Engineer: Which surface does this 63-residue minibinder cover? Its target is a PadR-like transcriptional regulator from Actinomycetes.

Target: MVGDAARDDRETLLLRGTLDLVVLALLRTPNHAYGVVQDLQEAGFAQTGYGSVYPLVTRLRRQGLLAQESRPSPSGPARNVLRLTPAGSAALREWEARWRHHNARIESVLERTTSGAVTERKAHV

Starting binder: MSPERREALRLAREAVRNPSYIPDAIDNIAEILIEAGEAALFFEVDAAMKRGDEEGARRLLSR

Analyst: It covers the target's helical tyrosines Tyr34, Tyr50 and Tyr54, the loop from Ser75 to Ala78, and the polar His32, Gln68, Arg79 and Asn80, mostly with its second helix. All structures and binding changes here are computed predictions, not measurements. Each round mutates the template, the best design so far.

Engineer: Binder Asn28 hydrogen-bonds to target Asn80 and the Ala78 backbone. With N28L, is binding tightened or loosened?

Analyst: Greatly loosened, by the look of the prediction. No reliable pose emerges, perhaps because leucine cannot form those bonds.

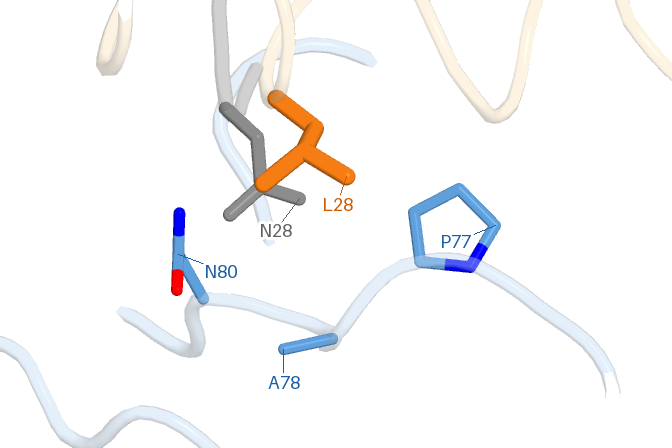
N28L overlaid on the template's pose, with the old side chain gray, the new one orange, and target Pro77, Ala78 and Asn80 blue. Dashes in these pictures mark polar contacts in a single prediction; the text follows the consensus of the predictions, so the two can differ.

Engineer: Binder Asp27 touches target Ala33 and hydrogen-bonds to His32 and the Tyr34 backbone; binder Lys50 has no steady partner. Does D27F+K50T do anything to binding?

Analyst: Yes, it sharply weakens predicted binding, leaving the pose uncertain. Losing aspartate's bonds is the likelier cause, though neither mutation is isolated.

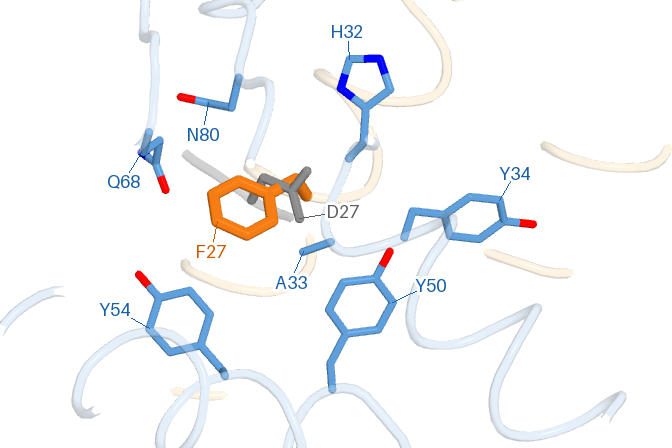
D27F beside target His32, Ala33 and Tyr34.

Engineer: Binder Phe43 rests on target Tyr50 and Gly51. What happens with N28D+F43E, which also replaces the asparagine bonded to target Ala78 and Asn80?

Analyst: Predicted binding deteriorates, with no dependable pose. Losing a hydrogen-bond donor or putting charge against an aromatic ring could each be responsible.

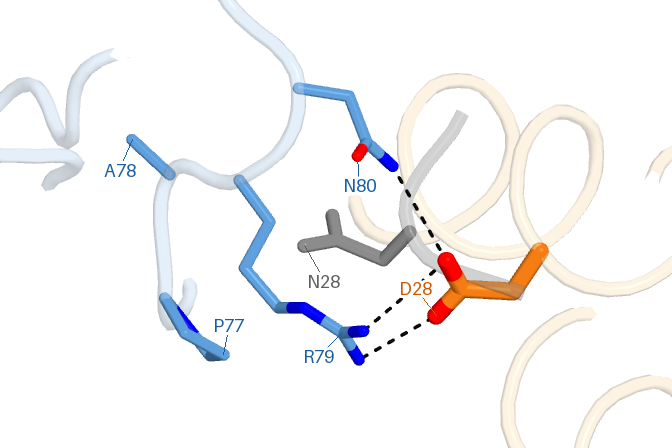
N28D beside target Ala78, Arg79 and Asn80.

Engineer: Binder Ile34 leans on target Tyr54. How does I34T affect the bound state?

Analyst: The modelled complex is destabilised. Its geometry is unclear, but smaller, more polar threonine may cover the ring poorly.

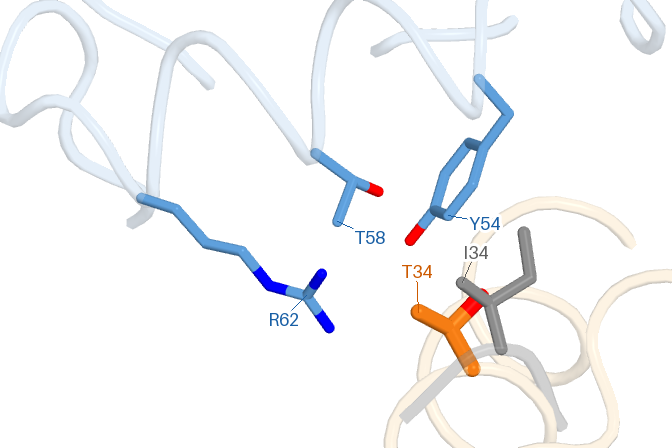
I34T overlaid on the template's pose, near target Tyr54 and Thr58.

Engineer: Which direction does binding move with F43V, replacing the ring against target Tyr50 and Gly51?

Analyst: Upward, in the prediction, so this becomes the template. Val43 only grazes target Gly51, but binder Ile26 gains target Tyr54, binder Ile34 gains target Pro55, and binder Glu31 forms a salt bridge with target Arg61. Less bulk may let the second helix settle better.

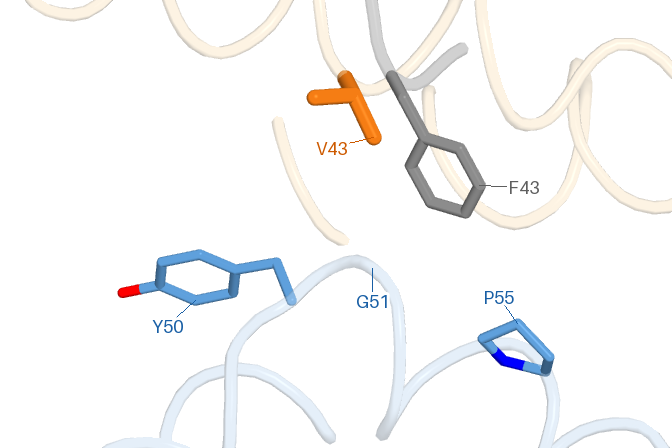
F43V beside target Tyr50, Gly51 and Pro55.

Engineer: Binder Tyr21 lines the target loop, hydrogen-bonding to Ser75. Binder Asp24 touches target Pro77 and Ala78 and salt-bridges to Arg79. Does Y21F+D24P tighten or loosen binding?

Analyst: It is predicted to loosen it greatly, and the binder cannot be placed reliably. Phenylalanine lacks the hydroxyl, while proline removes the charge and may distort the helix.

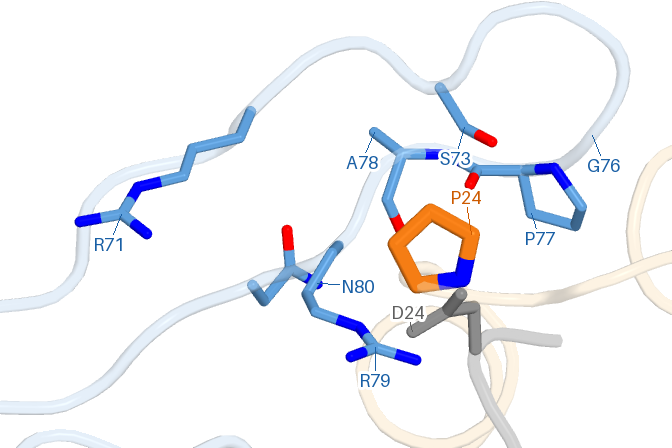
D24P overlaid on the template's pose, near target Pro77, Ala78 and Arg79.

Engineer: Does D24E, lengthening the acid paired with target Arg79, do anything at all?

Analyst: Yes, it severely weakens modelled binding. Glu24 touches Arg79 without the salt bridge, the pose shifts, and binder Leu11 and Tyr21 lose target Pro77 and Ser75 respectively. Length apparently matters even when charge is kept.

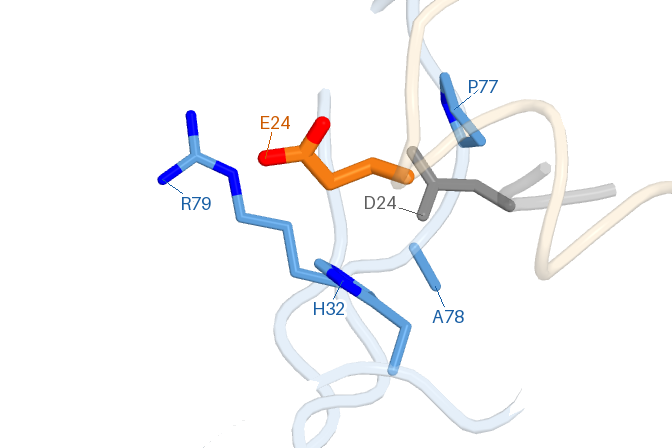
D24E beside target Pro77, Ala78 and Arg79.

Engineer: Binder Asp27 now bonds to target His32, Tyr34 and Tyr54, and binder Glu31 to target Arg61, Gln68 and Asn80. What happens with D27L+E31D?

Analyst: Binding is expected to deteriorate badly. In a shifted pose, Leu27 touches target His32 and Tyr34 without hydrogen bonds, while Asp31 bonds to target His32 and Asn80 but misses Arg61. Either disruption could contribute.

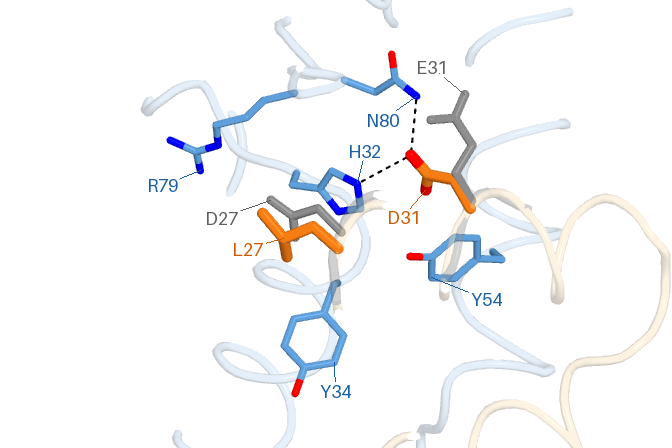
D27L+E31D near target His32, Tyr34 and Asn80, with the old binder overlaid on the new pose.

Engineer: Binder Glu14 has no lasting target contact. How would you characterise the impact of E14R?

Analyst: The computed complex is strongly destabilised, with no trustworthy pose. The contacts don't explain it, though reversing the charge might disturb the binder or repel target arginines.

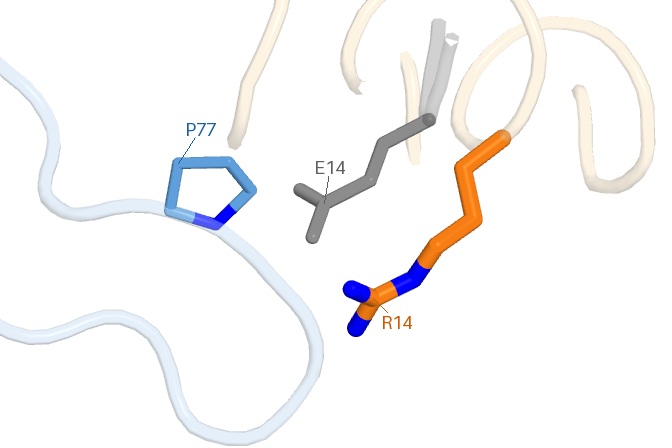
E14R beside target Pro77.

Engineer: Which way does binding move with E31D alone, shortening the partner of target Arg61, Gln68 and Asn80?

Analyst: Steeply downward, as modelled. Asp31 bonds to target Tyr54 and Asn80, the pose shifts, and binder Asp24 loses its salt bridge too. Glutamate's reach seems needed for target Arg61.

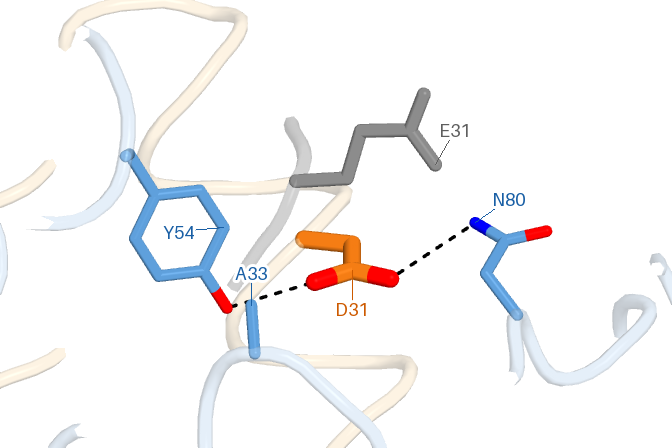
E31D near target Tyr54 and Asn80, with the old binder overlaid on the new pose.

Engineer: D24E+E31Y replaces the acids paired with target Arg79 and Arg61. Is binding tightened or loosened?

Analyst: Loosened, the prediction suggests. The binder shifts, with Glu24 against target Arg79 and Tyr31 against target Tyr54. That packing probably cannot replace the lost salt bridges.

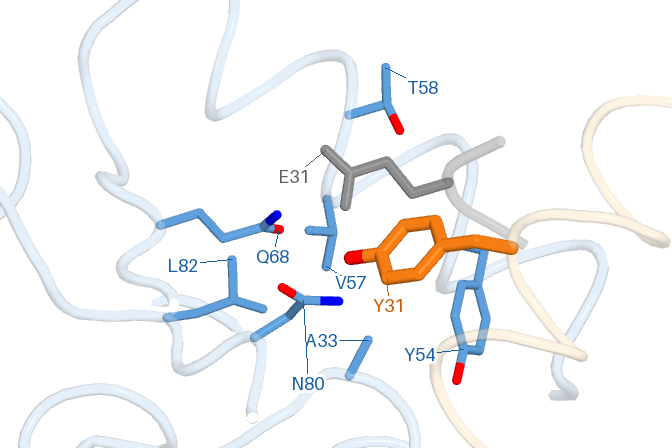
E31Y beside target Tyr54, Gln68 and Asn80.

Engineer: Binder Phe42 contacts target Tyr50 and Tyr54. Does D27Y+F42Q, which also replaces the aspartate bonded to target His32, Tyr34 and Tyr54, change anything?

Analyst: Yes, predicted binding weakens greatly, without a convincing pose. Tyrosine may crowd the aspartate's site, and glutamine may cover the target's rings poorly.

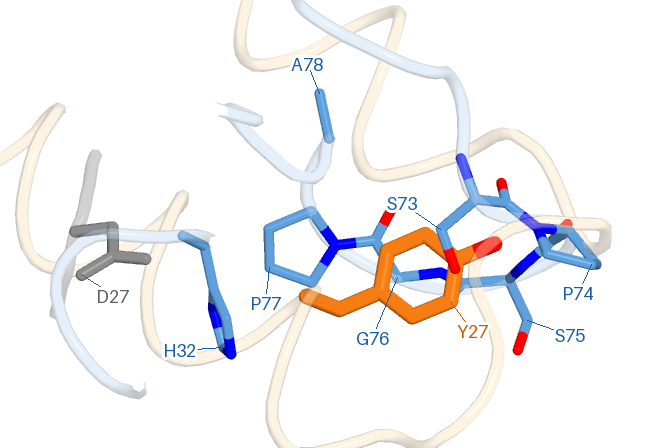
D27Y overlaid on the template's pose, near target His32 and the Ser73 to Ala78 stretch.

Engineer: Binder Pro23 touches target Tyr34, and binder Glu14 still lacks a steady partner. What happens with E14M+P23E?

Analyst: Predicted binding improves greatly, making this the template. Met14 lies against target Gly76 and Pro77, while Glu23 keeps target Tyr34 and hydrogen-bonds to His32. Nonpolar cover for the loop and the new bond may both help; their shares can't be separated.

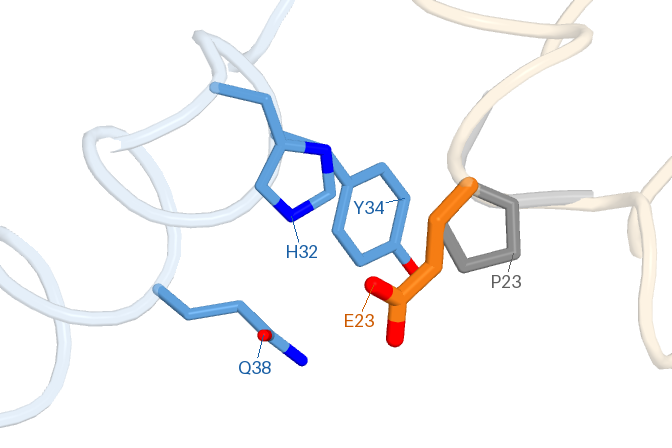
P23E beside target His32, Tyr34 and Gln38.

Engineer: Binder Ile34 covers target Tyr54 and Pro55, and binder Phe42 covers target Tyr50 and Tyr54. How does I34V+F42E affect the bound state?

Analyst: It is heavily destabilised in the prediction. Val34 keeps its partners and adds target Tyr50, but Glu42 loses target Tyr54, and binder Asp27 loses its bond to target His32. Charge on the aromatic patch is a plausible but unisolated cause.

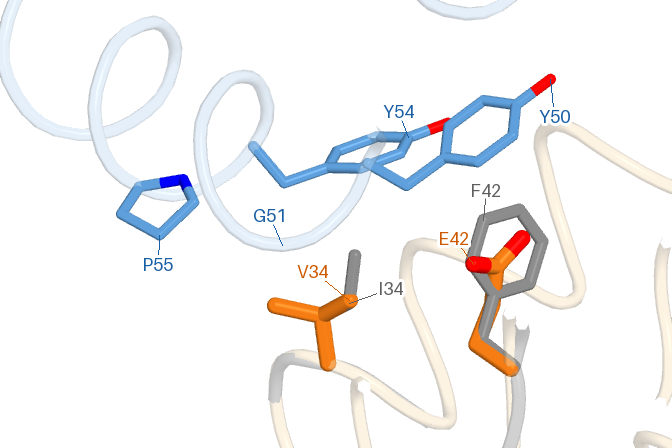
I34V+F42E near target Tyr50, Tyr54 and Pro55, with the old binder overlaid on the new pose.

Engineer: Binder Glu23 bonds to target His32, and binder Glu31 to target Arg61 and Gln68. Where does binding move with E23Q+E31N?

Analyst: Downward, as computed. Gln23 keeps only target Tyr34, while Asn31 hydrogen-bonds to target Arg61 and Gln68. Binder Glu35 takes over the salt bridge, but binder Asp27 also loses its bond to target His32. Neutral amides seem to sustain this network less well.

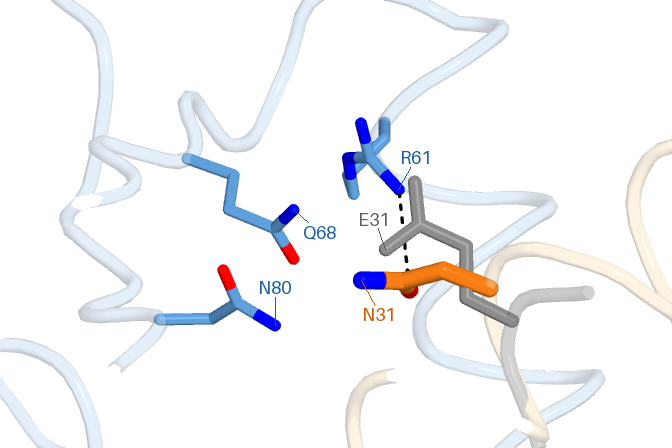
E31N beside target Arg61, Gln68 and Asn80.

Engineer: Binder Ala15 makes no steady target contact. With A15G, is binding tightened or loosened?

Analyst: Much loosened, going by the prediction. Gly15 has no partner either, yet binder Asp27 loses its bond to target His32. The effect looks indirect, perhaps because flexible glycine unsettles the first helix.

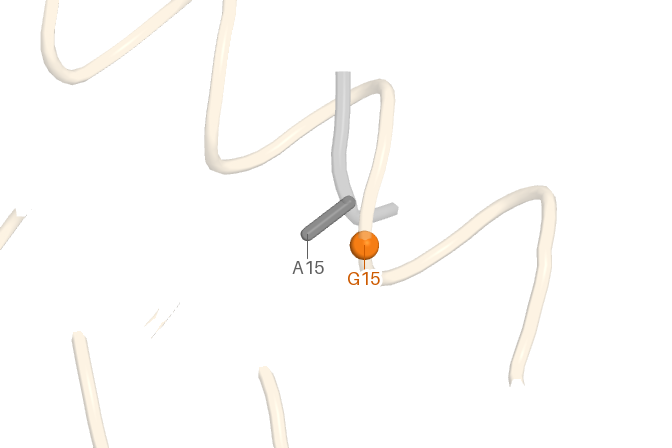
A15G, with no target residue close enough to draw.

Engineer: Binder Asp24 pairs with target Arg79, and binder Ile34 meets target Tyr54 and Pro55. Does D24Y+I34N do anything?

Analyst: Yes, it greatly weakens expected binding. Tyr24 touches target His32, Pro77 and Arg79 but cannot form a salt bridge, and Asn34 retains only target Tyr54. Lost charge pairing and nonpolar cover may both count.

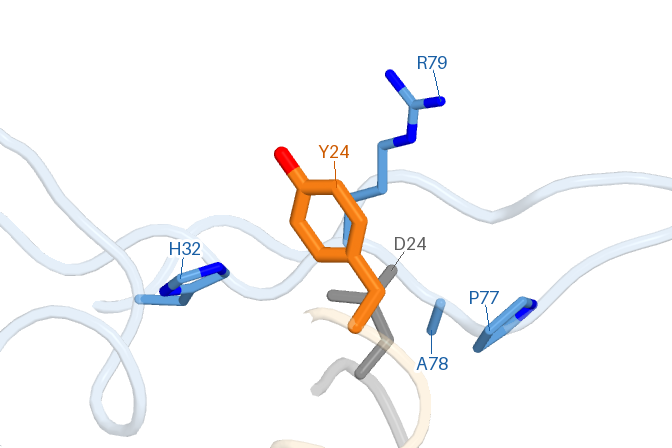
D24Y beside target His32, Pro77 and Arg79.

Engineer: Binder Asp46 sits against target Tyr50. What happens when the binder carries D46A?

Analyst: Predicted binding improves, and the mutation is kept. Ala46 still touches that ring, and binder Lys50 gains a hydrogen bond to target Tyr34. A methyl group probably suits the aromatic surface better, and removing the acid may free the lysine.

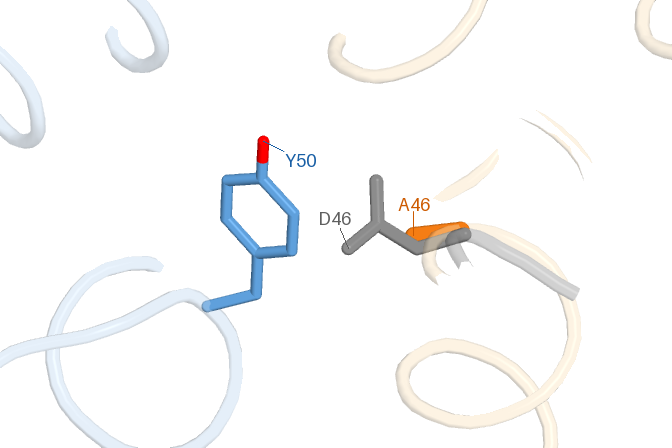
D46A beside target Tyr50.

Engineer: Which design comes out best overall?

Analyst: The one carrying E14M+P23E+F43V+D46A, with a confidently modelled interface and far better predicted binding than the start.

Final binder: MSPERREALRLARMAVRNPSYIEDAIDNIAEILIEAGEAALFVEVAAAMKRGDEEGARRLLSR

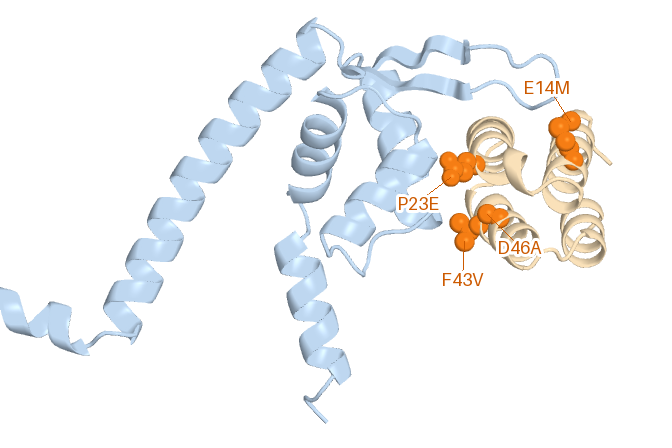
The final complex, with the target pale blue, the binder pale orange, and side chains changed from the start as orange spheres.

Engineer: What does this target want from a binder?

Analyst: The predictions favour closely fitted polar side chains on the binder's second helix: Asp24 for target Arg79, Asp27 for target His32, Tyr54 and the Tyr34 backbone, Asn28 for target Ala78 and Asn80, and Glu31 for target Arg61 and Gln68. Binder Glu23 adds a bond to target His32.

Around these, they favour mostly nonpolar cover. Binder Leu11, Met14 and Tyr21 meet the target loop at Pro77, with Tyr21 also bonding to target Ser75. Binder Ile26, Ala30, Ile34 and Phe42 cover the target's tyrosines, while small, uncharged side chains at binder positions 43 and 46 suit target Tyr50.

They disfavour resizing the acids at binder positions 24 and 31, leucine at 28, polar residues at 34, arginine at 14 and glycine at 15. Bulky replacements at 27 and polar ones at 42 also look unfavourable, though that evidence comes only from paired mutations.